# Mutating a minibinder at the strand edge of a universal stress protein

The binder covered an exposed β-strand and the neighbouring helices and loops of a universal stress protein from Desulfobacterales. This surface offered backbone groups for strand pairing and a patch of hydrophobic side chains, with charged residues at its margins.

Target sequence: MYKNILVPLDGSKRAESILPHVETLARSFKGKVIFFVAIEPVLMLEYNEIIGMSEFMEKNDYLKEKTAAYLDSLEKKFSQKGIEVRTLISHGSAVKAIVDAAERENADLVAMASHGRTGLSRTFYGSIAAGVLQRIDRPLLLIRSRGDE

Starting binder, 78 residues: MEITFVLPVGDDRIIVTLEGGRVEAYVSRRGRERLGLTDEEIEEIARATEAAFRVLPPAEIARRAARAVRRILRRRNR

Modelled complex:
């Protein structure tokens, strides 16, 4: 049970609140962790409306490189704790990308924060978490920590 | 801390929430009919999960909720 855990992230502190719980999950189940980030094209399209297409492509490559560095840092941290870990980046709408990644990677659990970078604090779920909840076909764990917020 | 655990069962979803120290379980009307779940069995899922909240990490909450659902559904399949 829970041997292959997909962990969607977006770089925000709220999304990263899942990380201590992922460590507990991986140790409890001796599971593999897949850290996942979706790069959403809507932000690229808005940026492209301000700049030309070639500059848009350069910015997209830069964001991909920064995302990869972010995930590499997390991979090293968890590997040093003895946890089997991989990273994954996809492009597209976050909800669809998460659901598709969970299927492609044969995740038996998706674990994520209920709110991310842009979610309204007074809502019960952020928009990404709510969308995943409605579409997911495998166990989903959503956690909201209200500590230092 | 607020937790939501979603357990899909076929086309239905069993959702267990922890908010304000209270654990609840939810299944749609159609899901209750299709799975053959009574209100008392849904409360049983919530109770089985609640004990884990007081002393155990979220992983144990997910484990206990899933175990309770499987135990109840196994009764239906015998």
């Amino acid at each position: 049970m829970y041997k292959n855990i997909l962990v969607p992230l977006d770089g925000s502190k709220r999304a990263e609140s899942i990380l201590p719980h992922v460590e507990t999950l991986a140790r409890s189940f001796k599971g593999k962790v897949i850290f996942f980030v979706a790069i959403e094209p809507v932000l690229m399209l808005e940026y492209n409306e301000i700049i030309g297409m070639s500059e848009f492509m350069e910015k997209n490559d830069y964001l991909k490189e920064k995302t990869a560095a972010y995930l590499d840092s997390l991979e090293k941290k968890f590997s040093q704790k003895g946890i089997e870990v991989r990273t994954l980046i996809s492009h597209g709408s976050a909800v669809k990308a998460i659901v598709d990644a969970a299927e492609r990677e044969n995740a038996d659990l998706v674990a994520m924060a209920s709110h991310g970078r842009t979610g309204l604090s007074r809502t019960f779920y952020g928009s990404i978490a709510a969308g995943v909840l409605q579409r997911i076909d495998r166990p989903l764990l959503l956690i909201r920590s209200r500590g230092d917020e | 801390m607020e937790i939501t655990f979603v357990l899909p069962v076929g086309d239905d979803r069993i959702i267990v929430t922890l908010e304000g120290g209270r654990v609840e379980a939810y299944v749609s009307r159609r899901g209750r009919e299709r799975l053959g779940l009574t209100d008392e069995e849904i409360e049983e899922i919530a109770r089985a999960t609640e004990a884990a909240f007081r002393v155990l990490p979220p992983a144990e909450i997910a484990r206990r909720a899933a175990r309770a659902v499987r135990r109840i559904l196994r009764r239906r399949n015998r």

All structures and binding effects described here came from computation, with none measured experimentally.

In the starting model, Glu2, Thr4 and Val6 of the binder's first strand formed backbone hydrogen bonds with target Arg144, Leu142 and Leu140, respectively. A binder loop, Pro57 to Ala59, lay against the target helix bearing His21, Thr24 and Leu25. Each variant was made from, and compared with, the working design, meaning the best design up to that point.

## Ile3 to Phe and Pro58 to Met

Mutating Ile3 to Phe and Pro58 to Met gave a poorer predicted binder. On the first strand, Phe3 settled against target Leu141 and Ile143, which isoleucine had only grazed. In the loop, Met58 exchanged proline's contacts with target His21 and Ile143 for Leu141. Closer packing at position 3 was thus insufficient, and the starting design was retained.

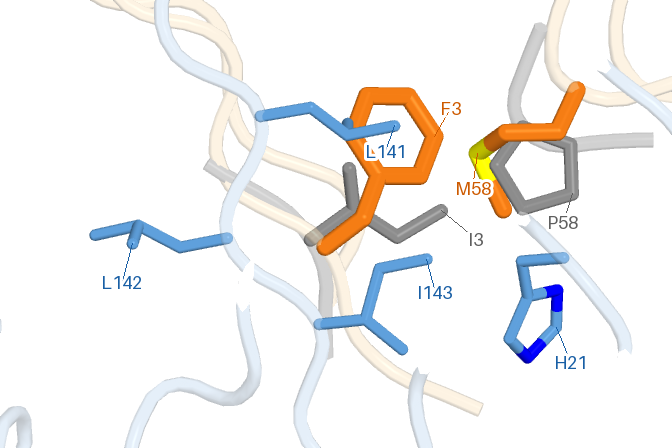
Ile3 to Phe and Pro58 to Met, with old side chains gray, new ones orange, and target His21, Leu141, Leu142 and Ile143 blue. Only one of the repeated predictions is pictured each time, with dashes for its possible hydrogen bonds; a bond that most other predictions lack is treated as absent in the text.

## Ile3 to Tyr and Val6 to Tyr

Predicted affinity decreased sharply with Ile3 to Tyr and Val6 to Tyr. Val6 had nestled against target Leu133 and Leu140, whereas the variant could not be placed reliably. Large rings on the pairing strand may have held the backbones apart, although neither mutation was tested alone.

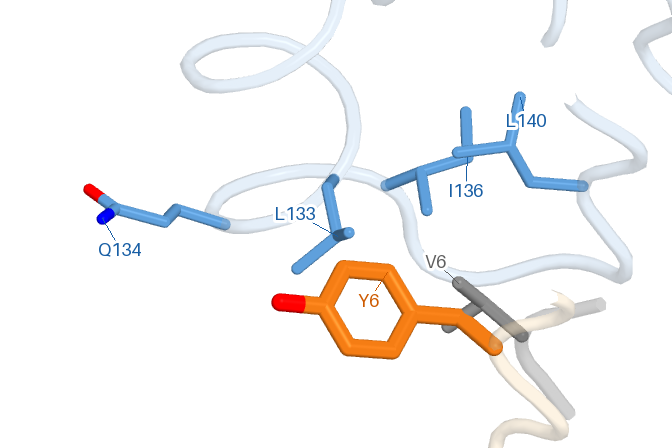
Val6 to Tyr, laid onto the earlier pose near target Leu133, Ile136 and Leu140.

## Val6 to Phe and Arg63 to Ala

Val6 to Phe with Arg63 to Ala was computed to be highly unfavorable. No dependable complex emerged. Position 6 again received a ring, now without a hydroxyl, suggesting a problem of size. However, the binder's second helix also lost the arginine that had leaned on target Phe29.

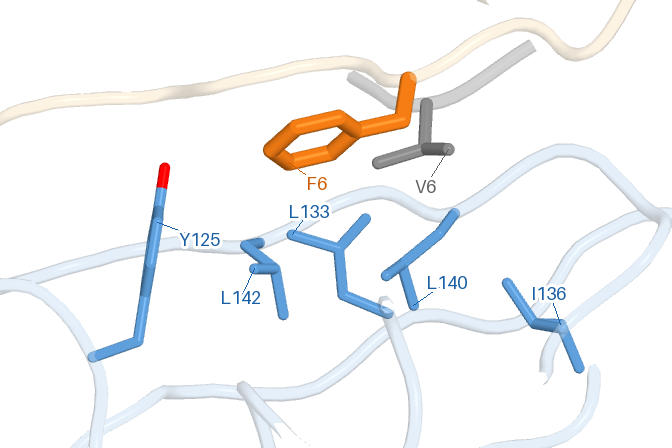
Val6 to Phe beside target Tyr125, Leu133, Leu140 and Leu142.

## Phe5 to Tyr and Glu19 to Met

The predicted effect of Phe5 to Tyr and Glu19 to Met was essentially neutral. Tyr5 hydrogen-bonded to target Tyr2 and stayed against Pro139, but gave up phenylalanine's contact with Leu141. On the second strand, Met19 lay against target Phe124 and Tyr125, where glutamate had merely brushed Phe124. Gains and losses may have cancelled, and neither mutation was kept.

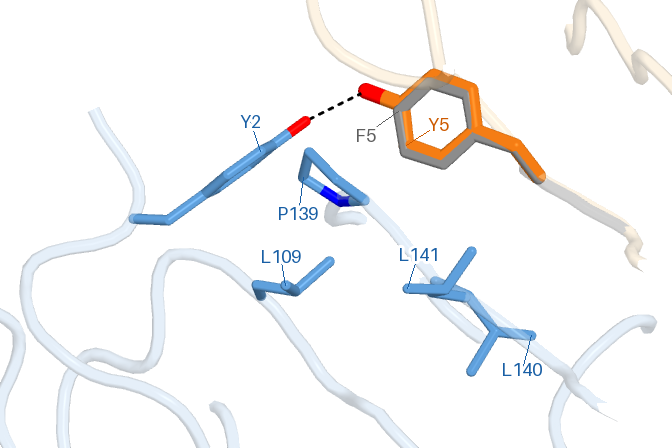
Phe5 to Tyr among target Tyr2, Leu109, Pro139 and Leu141.

## Ala51 to Arg and Ala52 to Ile

Ala51 to Arg and Ala52 to Ile were together predicted to strengthen binding. Both positions lay in the binder's first helix, and neither touched the target consistently before or after, so the contacts did not explain the gain. The pair entered the working design.

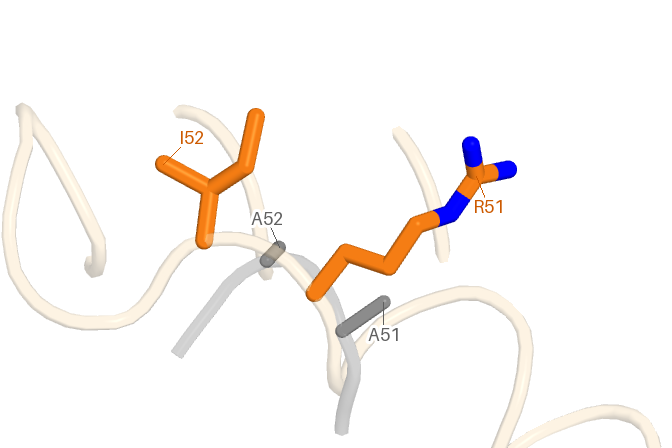
Ala51 to Arg and Ala52 to Ile, with no target residue close enough to be drawn.

## Phe5 to Ile and Pro58 to Thr

With Phe5 to Ile and Pro58 to Thr, predicted affinity decreased. The phenyl ring had reached target Tyr2, Pro139 and Leu141, while the shorter isoleucine only skimmed Leu140 and Leu141. Thr58 lost proline's contacts with target Leu141 and Ile143, and binder Glu19 parted from target Arg122. Reduced hydrophobic burial was a plausible cause, and the variant was dropped.

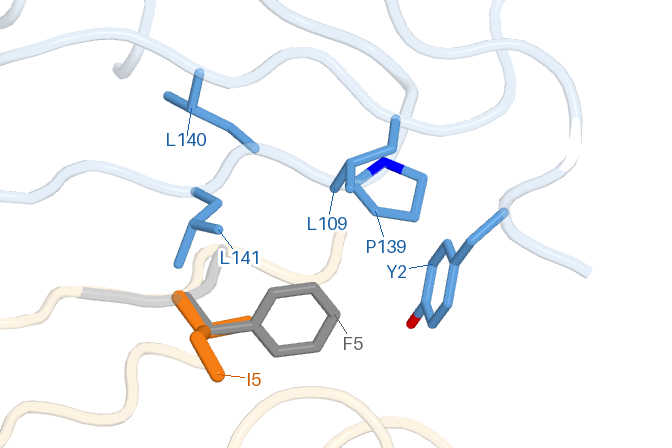
Phe5 to Ile near target Tyr2, Pro139, Leu140 and Leu141.

## Ala59 to Pro and Glu60 to Ser

The variant carrying Ala59 to Pro and Glu60 to Ser was a far poorer predicted binder. In the loop, Pro59 added target Leu25 to alanine's contact with Phe29, which Ser60 also lightly touched. The binder shifted, and its Ile15 met target Leu133. These added contacts did not account for the decline, though proline's restricted backbone may have forced a less suitable fit.

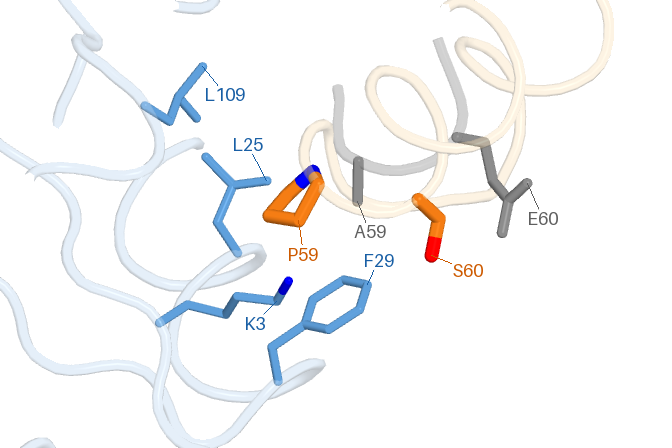
Ala59 to Pro and Glu60 to Ser near target Leu25 and Phe29, with the old binder laid onto the new pose.

## Met1 to Tyr and Pro8 to Gln

Met1 to Tyr and Pro8 to Gln were predicted to weaken binding greatly. The original residues bracketed the pairing strand, with Met1 against target Ile143 and Pro8 against target Asp137 and Arg138. The variant had no trustworthy placement, perhaps because both ends of the strand were disturbed at once.

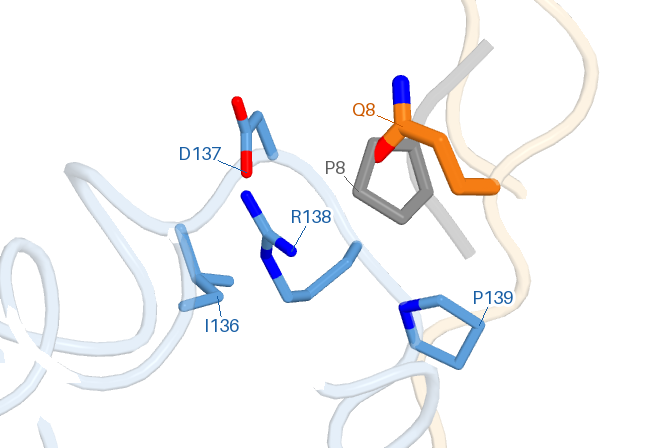
Pro8 to Gln beside target Ile136, Asp137, Arg138 and Pro139.

## Glu2 to Arg and Pro8 to Gln

Combining Glu2 to Arg with Pro8 to Gln had a strongly negative predicted effect. Glu2 had formed salt bridges with target Arg144 and Arg146, so reversing its charge probably introduced repulsion. The variant's position remained uncertain, however, and the loss of the rigid Pro8 could also have mattered.

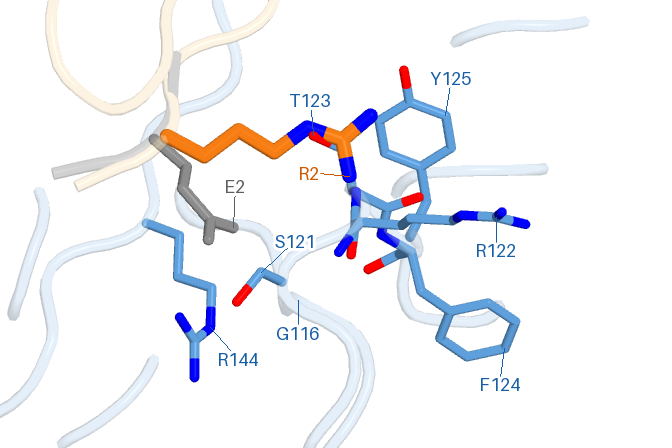
Glu2 to Arg, laid onto the earlier pose near target Arg122, Tyr125 and Arg144.

## Glu2 to Arg and Phe5 to Val

Glu2 to Arg and Phe5 to Val decreased predicted affinity steeply. No convincing arrangement of the chains was found. Besides placing a positive charge near target Arg144, the variant replaced an aromatic ring with a side chain probably too short to span target Tyr2, Pro139 and Leu141.

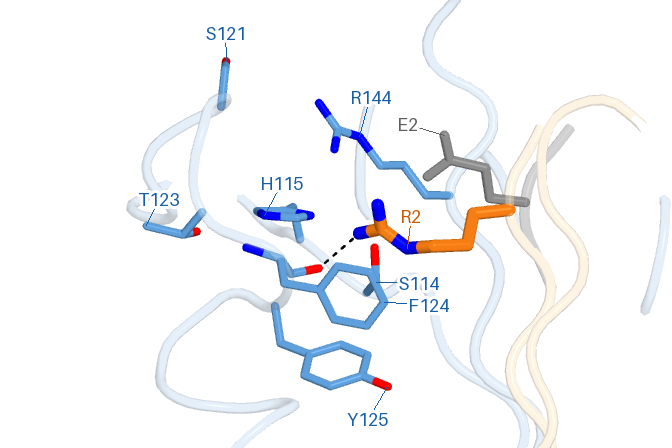
Glu2 to Arg with target His115, Phe124, Tyr125 and Arg144.

## Ile3 to Gln and Ala62 to Val

Ile3 to Gln together with Ala62 to Val was computed to be very unfavorable. Ile3 had only brushed target Leu141 and Leu142, and Ala62, in the second helix, had grazed target Tyr2. Such slight contacts hardly explained why the variant lacked a reliable pose. Added polarity or bulk might instead have disrupted the binder's own packing.

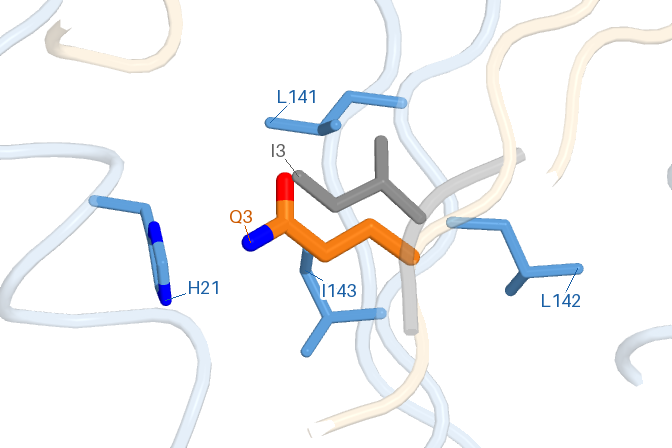
Ile3 to Gln near target His21, Leu141, Leu142 and Ile143.

## Val6 to Phe and Arg63 to Met

Val6 to Phe and Arg63 to Met produced a much poorer predicted binder. Its orientation on the target was unresolved. Arg63 had by now only a glancing contact with target Met1, and a long replacement fared much as alanine had, which cast suspicion on the shared phenylalanine at position 6.

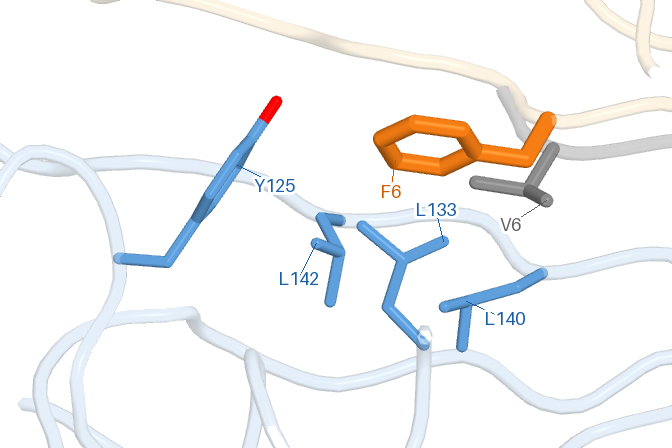
Val6 to Phe among target Tyr125, Leu133, Leu140 and Leu142.

## Met1 to Tyr and Ala59 to Lys

For Met1 to Tyr with Ala59 to Lys, the predicted effect was large and negative. Binder Met1 had rested on target Ile143, and Ala59 on target Phe29. A bulky ring and a charged chain may have suited these nonpolar sites poorly, but there was no credible model of the complex to confirm this.

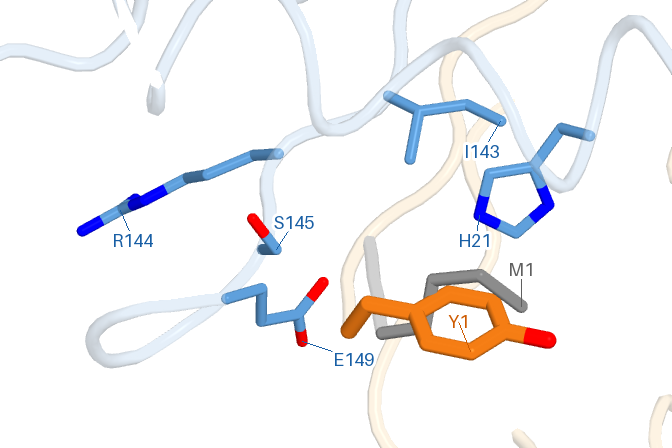
Binder Met1 to Tyr beside target His21, Ile143 and Arg144.

## Leu56 to Phe and Pro58 to Met

Predicted affinity increased with Leu56 to Phe and Pro58 to Met. Leu56, in the loop, had made no lasting contact, whereas Phe56 lay against target His21, Leu141 and Ile143. Met58 relinquished proline's contacts with the latter two, and binder Ile52 gained target Phe29. The ring appeared to take over this largely hydrophobic patch, although its contribution was not isolated. Both mutations were carried forward.

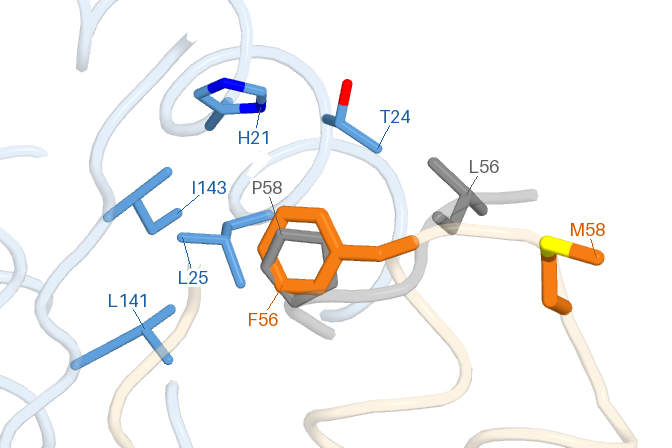
Leu56 to Phe and Pro58 to Met near target His21, Leu25, Leu141 and Ile143.

## Val6 to Leu and Phe56 to Gln

Val6 to Leu and Phe56 to Gln were predicted to weaken binding severely. The variant could not be positioned with confidence. Glutamine put a polar amide in place of the ring covering target His21, Leu141 and Ile143, while leucine was larger than valine and lacked its strand-favoring β-branch. Either could have been responsible.

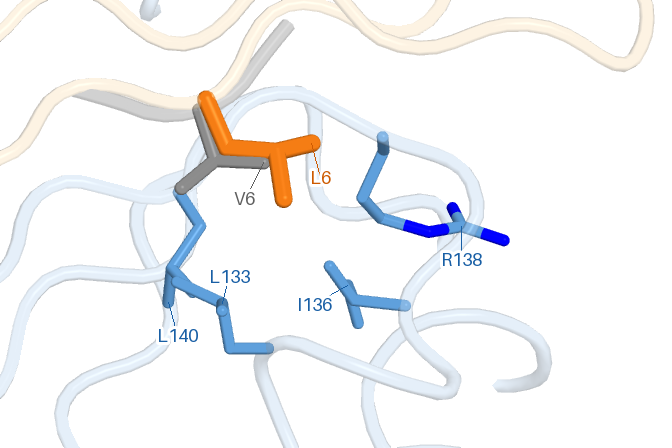
Val6 to Leu beside target Leu133, Ile136, Arg138 and Leu140.

## Ile15 to Pro and Arg51 to Ala

The pair Ile15 to Pro and Arg51 to Ala was computed to be strongly unfavorable. No well-defined complex resulted. Ile15 had scarcely met target Leu133, but proline, lacking an amide hydrogen, may have disrupted the binder's second strand. Alanine also removed an arginine that now rested against target Met1 and Phe29.

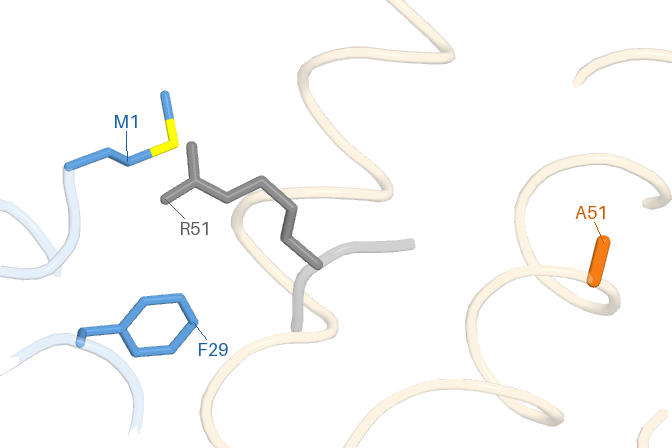
Arg51 to Ala, laid onto the earlier pose near target Met1 and Phe29.

## Pro8 to Glu and Val55 to Tyr

Pro8 to Glu with Val55 to Tyr caused a large decrease in predicted affinity. The binding geometry was left in doubt. Pro8 had fitted against target Ile136, Asp137 and Arg138, where glutamate might have been repelled by the aspartate. In the first helix, tyrosine may have overfilled valine's site among target Thr24, Leu25 and Phe29.

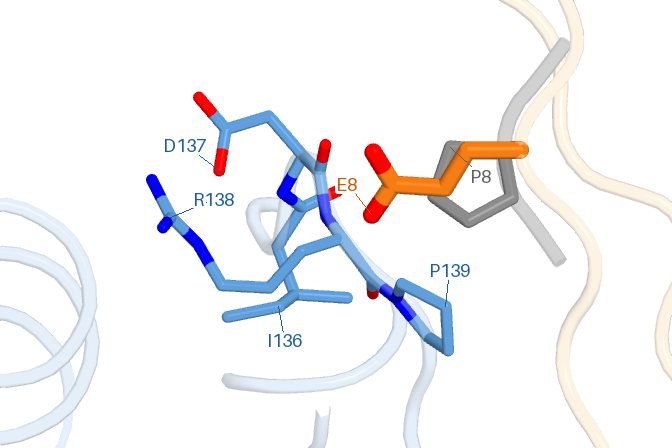
Pro8 to Glu, laid onto the earlier pose beside target Ile136, Asp137, Arg138 and Pro139.

## Glu2 to Lys and Phe5 to Met

Mutating Glu2 to Lys and Phe5 to Met yielded a far poorer predicted binder. It had no dependable binding mode. Lysine, like arginine, could not preserve the salt bridge to target Arg144, and flexible methionine may have been a weak substitute for the ring against target Pro139 and Leu141.

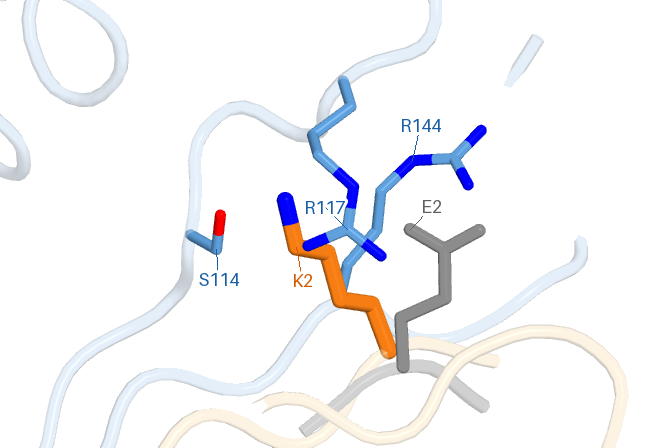
Glu2 to Lys, laid onto the earlier pose near target Ser114, Arg117 and Arg144.

## Ser28 to Glu and Glu60 to Ser

Ser28 to Glu and Glu60 to Ser had a positive predicted effect, and both were kept. Neither position, in the third strand and a loop respectively, engaged the target steadily before or after. Binder Met1 gained target His21, and Pro8 exchanged target Asp137 for Pro139, while Phe5 lost target Pro139 and Val6 lost target Leu133. These changes offered no clear explanation. The result did suggest that Pro59 had been the liability in the earlier Ser60 variant.

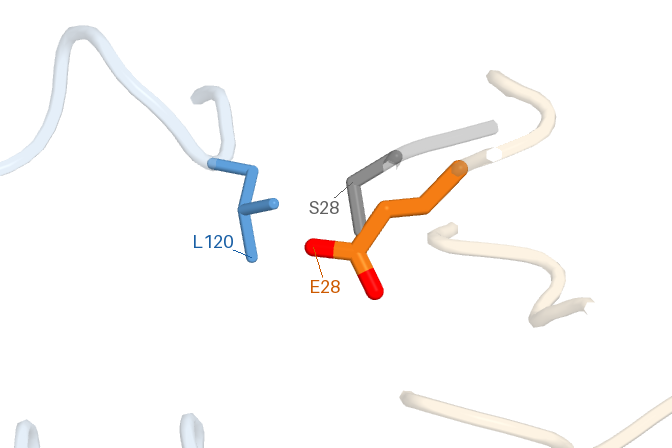
Ser28 to Glu with target Leu120.

## The resulting design and the target's preferences

The best design combined Ser28 to Glu, Ala51 to Arg, Ala52 to Ile, Leu56 to Phe, Pro58 to Met and Glu60 to Ser. It was a far better predicted binder than the starting design, and its interface was modelled with confidence.

Final sequence: MEITFVLPVGDDRIIVTLEGGRVEAYVERRGRERLGLTDEEIEEIARATERIFRVFPMASIARRAARAVRRILRRRNR

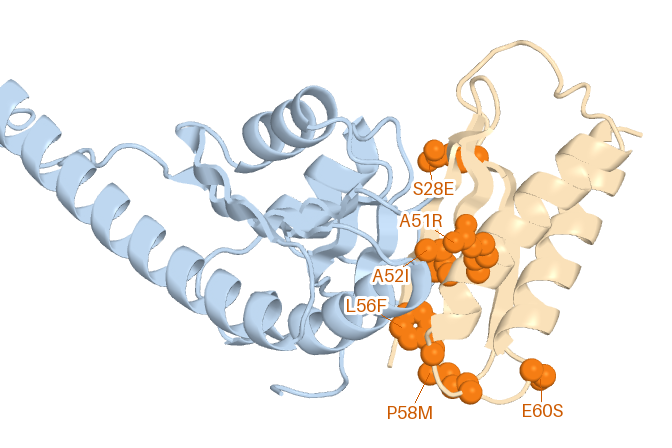
The final complex, with the target pale blue, the binder pale orange and side chains that differ from the start as orange spheres.

The predictions favored an intact first strand paired with target residues Leu140 to Arg144. Along that binder strand, they favored an acidic residue at position 2 for target Arg144, an aromatic ring at 5 for Leu141, a compact valine at 6 for Leu140, and proline at 8 for Arg138 and Pro139. Binder Thr4 hydrogen-bonded to target Tyr125, and binder Arg13 and Arg30 to the target backbone between Leu133 and Ile136, but these positions were never varied.

Beside the strand, the predictions favored nonpolar coverage from the first helix and the following loop. Binder Ile52 met target Tyr2, Phe29, Leu109 and Leu141, Val55 met target Thr24 and Leu25, and aromatic Phe56 met target His21 and Ile143. The long side chain of binder Arg51 lay against target Tyr2 and Phe29.

The changes to avoid were a positive charge at binder position 2, nonaromatic residues at 5, larger residues at 6, loss of Pro8, a polar residue at 56, and proline at 15 or 59. Because every variant carried two mutations, these preferences remained inferences from paired changes in predicted binding.